The target was Holliday junction resolvase: MTKSRAKGARAELEFAGLCFDNLGIKVERNLEQSRAGGHDLIGLVGWAPEVKARADIPGRSELLSMWAQTLDQANRASAKPVLAVKVNRRGWTIYVDLADLNDSWQRCKSWAAIEPEDFFQLVREGM

The starting binder was this nanobody, numbered sequentially: QVQLVESGGGLVQAGGSLRLSCAASGSISDFQVMGWYRQAPGKQRELVAAIFSDDVLYYADSVKGRFTLSRDNAKNTVYLQMNSLKPEDTAVYYCNVYNGTSYWGQGTQVTVSS

Folding the sequences together gives this model.
């Protein structure tokens, strides 16, 4: 619990750094989260990021749980869902709803794994 | 655009069973994920069970083996069969569907007495 929380906080700070490096925007940890129950990061306008860190690639059940939590968080924030997963020594994978990649895909029921570079390009194009 | 009508909640003794239903007003073939959340007094809402568009199922560890989620596409309805109920399962249960937009039911109370 305490060790997991510290690992999560570091991953959130690292993701915020990626946002600054790629977008020039400051994304901050929401220190009031325990009271509100909302997402942990603020400042990525239009997106509700959920950030996770793992030692190994998460299995399907765990990934689906993360994605479901991401969808719930995005709804509470009235924003698009994005799940950022850092795996030790393998880097980041970004998961987004396929419907958010292209307006023509609004009826698609799938979600996509993309590289951070591609996610940040998607964000820049929506700015 | 999508309305959800929940039913099946109520009071039940520990060890008993309830079946929750969630009927959607529109086609559920458009939904990426459908499922149930619950919220006990003073606690955060938590995901209980979800079914994805390809019929992959998720269950929270606390309910695995006791709860079964299913759907009937012809009736645009999703079901949660809850067996071996415990007092810890007492909560308001909310149906949720997602297709790029989240839709929520009004909630149905489940109370499990010891």
């Amino acid at each position: 619990m305490t060790k997991s929380r510290a690992k999560g906080a570091r991953a959130e700070l690292e993701f915020a750094g990626l946002c600054f490096d790629n977008l020039g925007i400051k994304v901050e940890r929401n220190l009031e989260q325990s009271r509100a129950g909302g997402h942990d990061l603020i400042g990525l306008v239009g997106w509700a990021p959920e950030v996770k860190a793992r030692a190994d690639i998460p299995g399907r059940s765990e990934l689906l749980s993360m994605w479901a939590q991401t969808l719930d968080q995005a709804n509470r924030a009235s924003a698009k869902p994005v799940l950022a997963v850092k795996v030790n020594r393998r880097g980041w994978t970004i998961y987004v709803d396929l419907a958010d990649l292209n307006d023509s895909w609004q009826r698609c029921k799938s979600w996509a794994a993309i590289e951070p570079e591609d996610f940040f390009q998607l964000v820049r194009e929506g700015m | 655009q999508v309305q959800l009508v929940e039913s099946g909640g109520g009071l039940v003794q520990a060890g008993g069973s309830l079946r929750l239903s969630c009927a959607a007003s529109g086609s559920i073939s458009d939904f990426q994920v459908m499922g149930w959340y619950r919220q006990a007094p003073g606690k955060q809402r938590e995901l209980v069970a979800a079914i994805f568009s390809d019929d992959v199922l998720y269950y929270a560890d606390s309910v695995k083996g006791r709860f079964t989620l299913s759907r009937d596409n012809a009736k645009n309805t999703v079901y949660l069969q809850m067996n071996s109920l415990k007092p810890e399962d007492t909560a308001v249960y909310y149906c949720n569907v997602y297709n790029g937009t989240s839709y929520w039911g009004q909630g149905t109370q489940v109370t499990v007495s010891s």

Every structure and outcome here reflects a computed view of the interface, not a lab measurement.

The first candidate combined S29F, Y98T and S102Y. In the nanobody's CDR1, Ser29 made a backbone hydrogen bond to target Lys109. In CDR3, Tyr98 lay against target Leu71 and hydrogen-bonded to Asp97, while Ser102 touched target Asn75. Predicted affinity after these mutations was reduced. No reliable pose emerged, so contacts could not explain the loss.

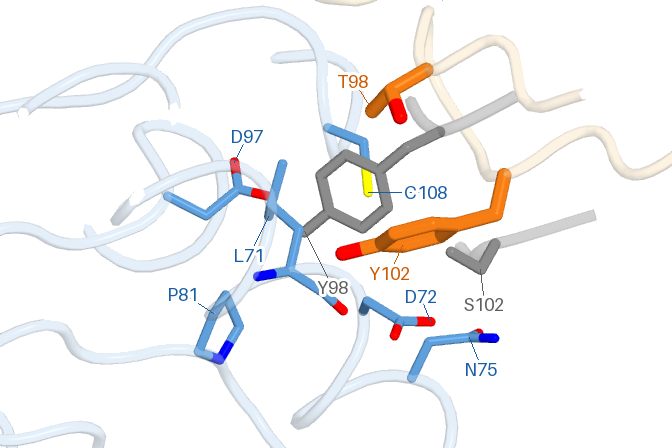
S102Y and Y98T near target Leu71, Asn75 and Asp97, with old side chains gray, new ones orange and target residues blue. In every panel, a dashed line is a polar contact in that particular model; only those that persist from model to model count as bonds in the text.

The next candidate, also built on the starting sequence, carried V56L, Y98L and S102Y. It altered the same two CDR3 positions plus Val56 in CDR2, which rested on target Arg60 and Leu64. In this variant, predicted recognition was far poorer, and its placement was uncertain. Leucine cannot reproduce tyrosine's hydrogen bond to target Asp97, one possible contributor.

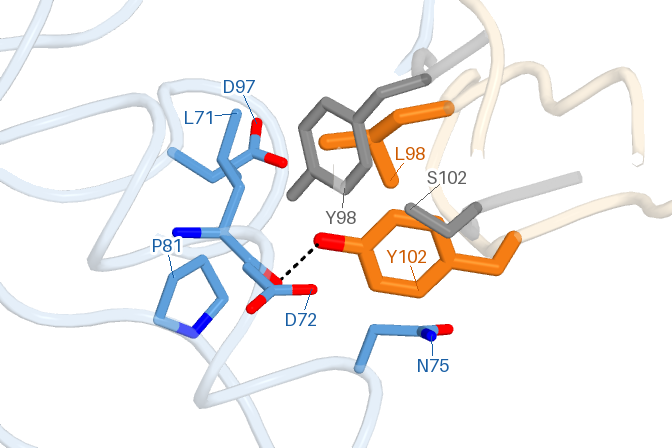
S102Y and Y98L near target Leu71, Asn75 and Asp97.

Y58T replaced a CDR2 tyrosine that touched and hydrogen-bonded to target Ser65. When it was modeled, the complex was greatly stabilized, and this candidate became the parent sequence. Thr58 hydrogen-bonded to both the side chain and backbone of target Ser61 and nestled against Leu64 and Ser65. Binder Leu57 and Trp104 gained hydrogen bonds to target Ser61 and Asn75, respectively, although Ser29 and Ser53 lost contact with target Lys109. A shorter side chain bearing a hydroxyl probably let CDR2 sit closer to this helix.

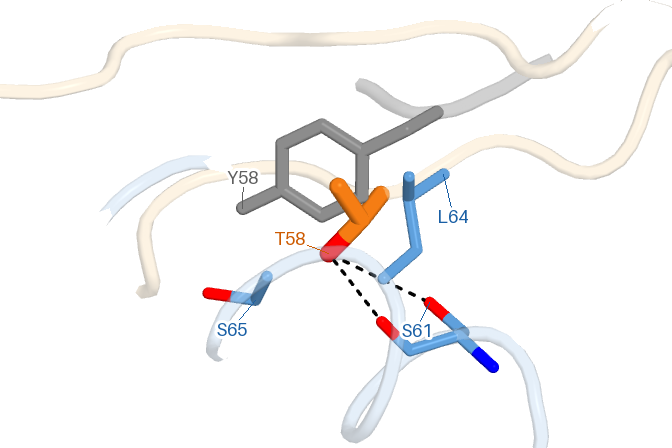
Y58T beside target Ser61, Leu64 and Ser65.

F52I, D54Y and S102Y came together. In CDR2, Phe52 contacted target Leu64, Trp67 and Trp111, and Asp54 formed a salt bridge with target Arg60; Ser102 still met target Asn75. Computed affinity fell sharply, with no dependable pose. Losing the charge pair or enlarging position 102 could have been responsible.

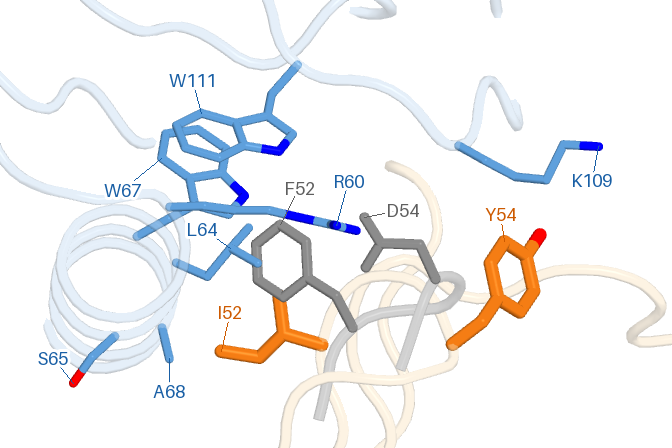
F52I and D54Y near target Arg60, Leu64, Trp67 and Trp111.

V56P changed the valine resting on target Arg60. In this variant, predicted recognition was poorer. Proline made no lasting contact, and the nanobody shifted: its Gln32 lost hydrogen bonds to target Trp67 and Lys109, while its Tyr37 traded a bond to target Ala68 for bonds to Asp72 and Asn75. Proline's constrained backbone may have reshaped CDR2.

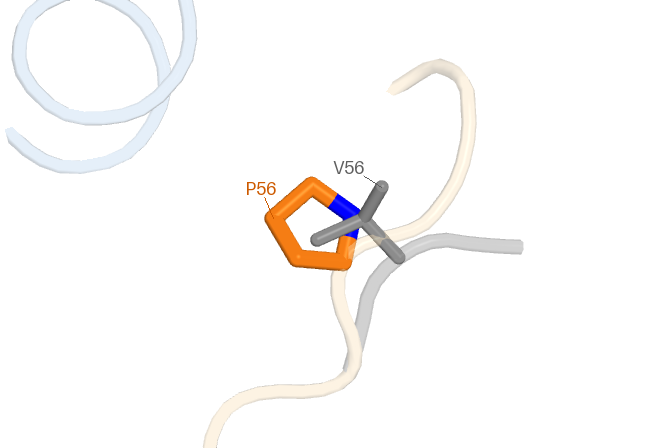
V56P, with the old binder laid onto the new pose and no target residue close enough to draw.

S102R altered only the serine beside target Asn75. When it was modeled, the complex was severely destabilized and had no convincing arrangement. A long, positive side chain may fit poorly against a helix that also carries target Arg76.

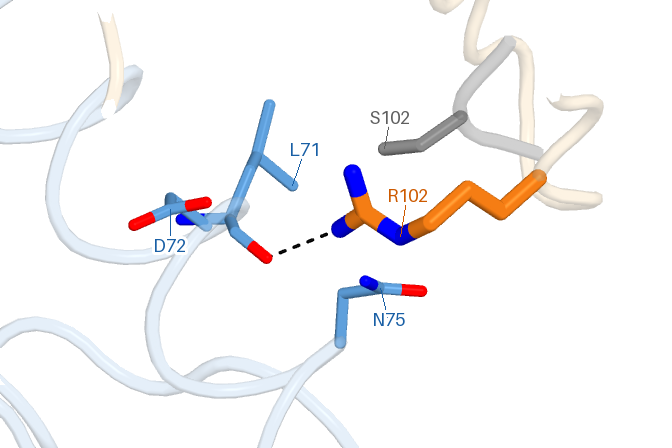
S102R near target Leu71, Asp72 and Asn75.

Another candidate reworked CDR2 with F52S, S53D and L57K. Phe52 lay against target Leu64, Trp67 and Trp111, Ser53 had no consistent partner, and Leu57 bonded through its backbone to target Ser61. Predicted affinity improved, making this the parent sequence. Ser52 retained only the Leu64 contact, Asp53 found no steady partner, and Lys57 kept the backbone bond. These contacts do not explain the gain, and no single mutation can be credited.

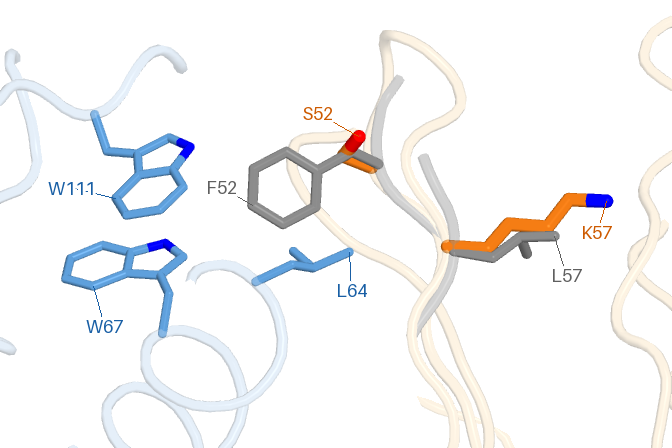
F52S and L57K with target Leu64, Trp67 and Trp111.

V33N, V56I and T58R changed residues gathered around target Leu64. Val33 in CDR1 also touched target Leu71, Val56 met target Arg60, and Thr58 bonded to target Ser61. Recognition was predicted to be much poorer, with no trustworthy pose. Polar asparagine plausibly suited the leucines badly, and arginine may have crowded threonine's niche.

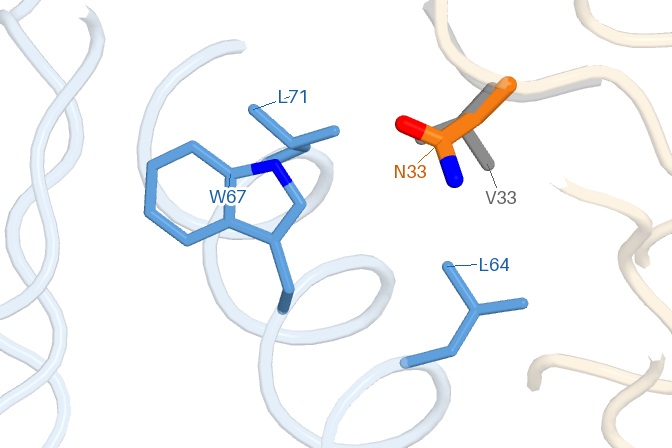
V33N near target Leu64, Trp67 and Leu71, with the variant laid onto the earlier pose.

K57W replaced the lysine whose backbone bonded to target Ser61. The modeled complex was essentially unaffected, and the parent sequence stayed. Trp57 made the same bond, suggesting that the backbone mattered more here than the side chain.

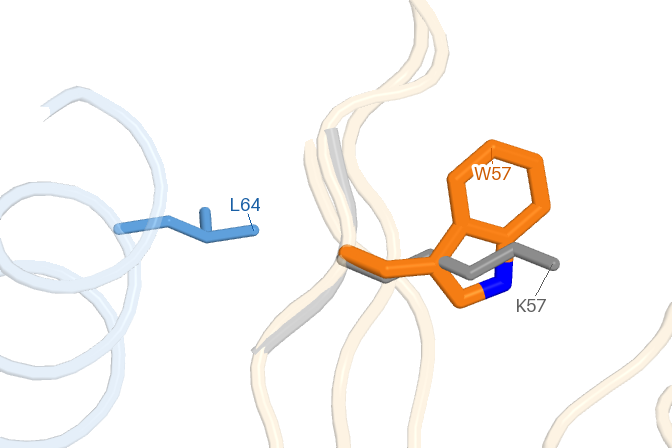
K57W near target Leu64.

S52Y put a ring in place of the serine touching target Leu64. Expected affinity was reduced. Tyr52 hydrogen-bonded to the backbone of target Leu64 and Ala68 and reached Trp67, but binder Val33 lost its hold on target Leu64 and Leu71, and Thr58 no longer packed against target Ser61. The ring may have won its own contacts at its neighbors' expense.

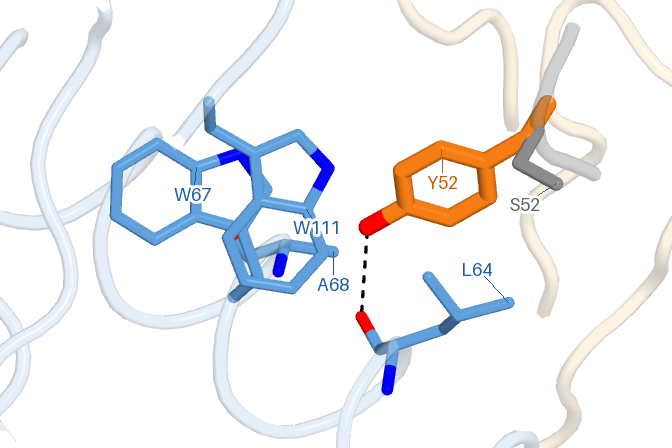
S52Y among target Leu64, Trp67, Ala68 and Trp111.

V56Y, Y98T and S102R replaced the valine on target Arg60 and Leu64, the tyrosine on target Leu71 and Asp97, and the serine on target Asn75. In this candidate, computed recognition was far poorer, and the nanobody could not be placed reliably. S102R had been very damaging alone, so it might account for the result.

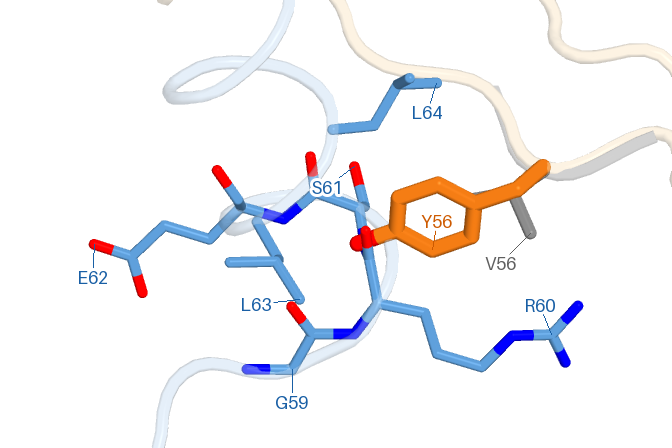
V56Y near target Arg60, Ser61 and Leu64, with the variant laid onto the earlier pose.

T58R, Y98H and N99I followed. Thr58 and Tyr98 had bonded to target Ser61 and Asp97, respectively, while Asn99 in CDR3 lay against target Lys109 and made a backbone hydrogen bond to it. The modeled complex was strongly destabilized, leaving no clear pose. Disturbing hydrogen bonds in both loops may have been too costly.

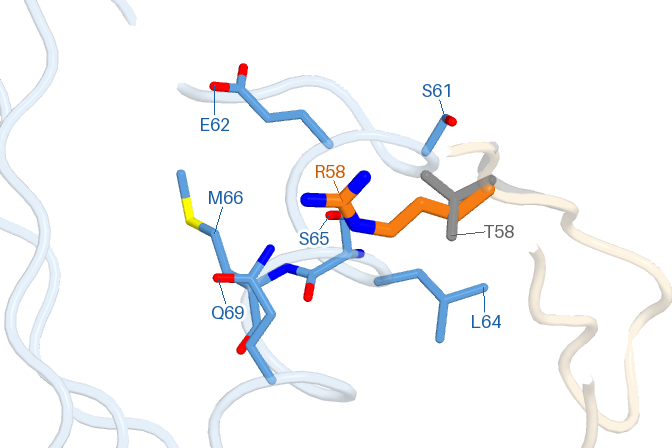
T58R near target Ser61, Leu64 and Ser65, with the variant laid onto the earlier pose.

M34N, S52F and T58Y changed a CDR1 methionine with no regular target contact and restored the original aromatics where Ser52 met target Leu64 and Thr58 bonded to target Ser61. Predicted affinity dropped. In a shifted pose, Phe52 touched target Leu64, Trp67 and Ala68, while Tyr58 lay along target Ser65, Ala68 and Gln69. Threonine's hydrogen bonds and binder Val33's leucine contacts disappeared, again suggesting that bulky rings displaced their neighbors.

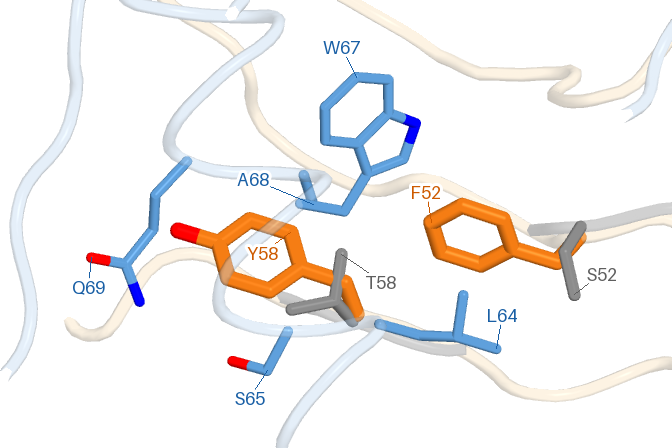
T58Y and S52F near target Leu64, Ser65, Trp67 and Ala68, with the old binder laid onto the new pose.

K57L, T58F and N99D altered the CDR2 residues bonded to target Ser61 and the asparagine against target Lys109. Predicted recognition remained about the same, and the parent sequence was kept. Leu57 preserved its backbone bond, Phe58 touched only target Ser65, and Asp99 added a salt bridge to target Lys109. That charge pair may have offset the loss of threonine's bonds, though neither change was tested alone.

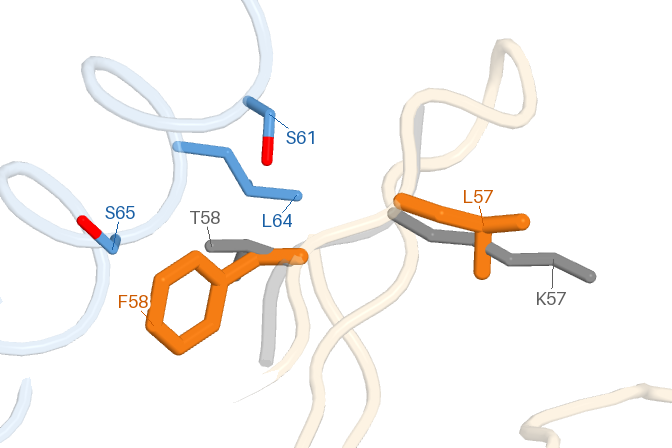
T58F and K57L beside target Ser61, Leu64 and Ser65.

I51L, T58I and Y98N changed a CDR2 isoleucine that grazed target Leu64, the threonine bonded to target Ser61, and the tyrosine spanning target Leu71 and Asp97. When they were modeled, the complex was greatly destabilized and its geometry was unresolved. Removing both threonine's hydroxyl and tyrosine's ring was a plausible cause.

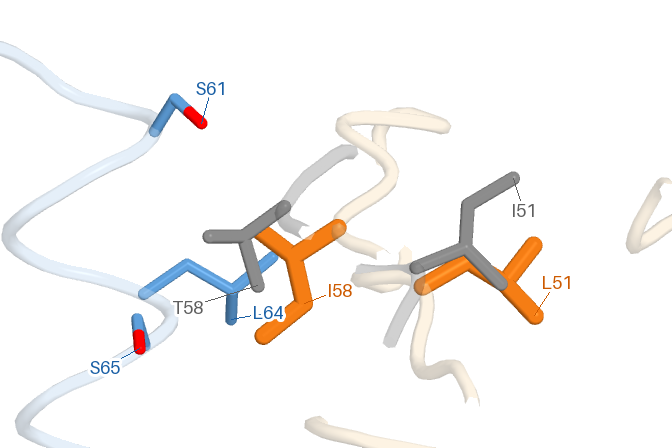
T58I and I51L beside target Ser61, Leu64 and Ser65.

The best design carried F52S, S53D, L57K and Y58T, and was predicted to bind far better than the starting nanobody: QVQLVESGGGLVQAGGSLRLSCAASGSISDFQVMGWYRQAPGKQRELVAAISDDDVKTYADSVKGRFTLSRDNAKNTVYLQMNSLKPEDTAVYYCNVYNGTSYWGQGTQVTVSS

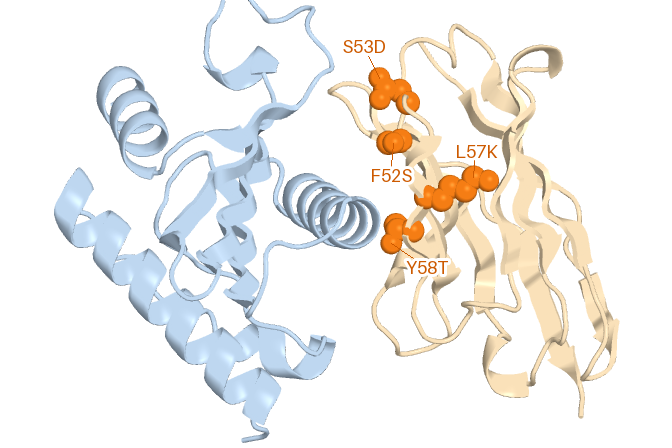
The final complex, with the target pale blue, the binder pale orange and side chains that differ from the start as orange spheres.

Against this target, the predictions favored a compact CDR2 along the helix bearing Arg60, Ser61 and Leu64. The clearest preference was threonine at binder position 58, hydrogen-bonded to target Ser61. Serine beat tyrosine at 52, probably by leaving room for binder Val33 to reach target Leu64 and Leu71. Position 57 bonded through its backbone and tolerated very different side chains.

The favored interface also kept binder Gln32 and Tyr98 hydrogen-bonded to target Asp97, and binder Asp54 and Arg45 paired with target Arg60 and Asp72, respectively. Every candidate that replaced Tyr98 fared worse, though always alongside other mutations. The predictions argued against proline at 56, rings at 52 and large residues at 102, where arginine alone caused a steep computed loss.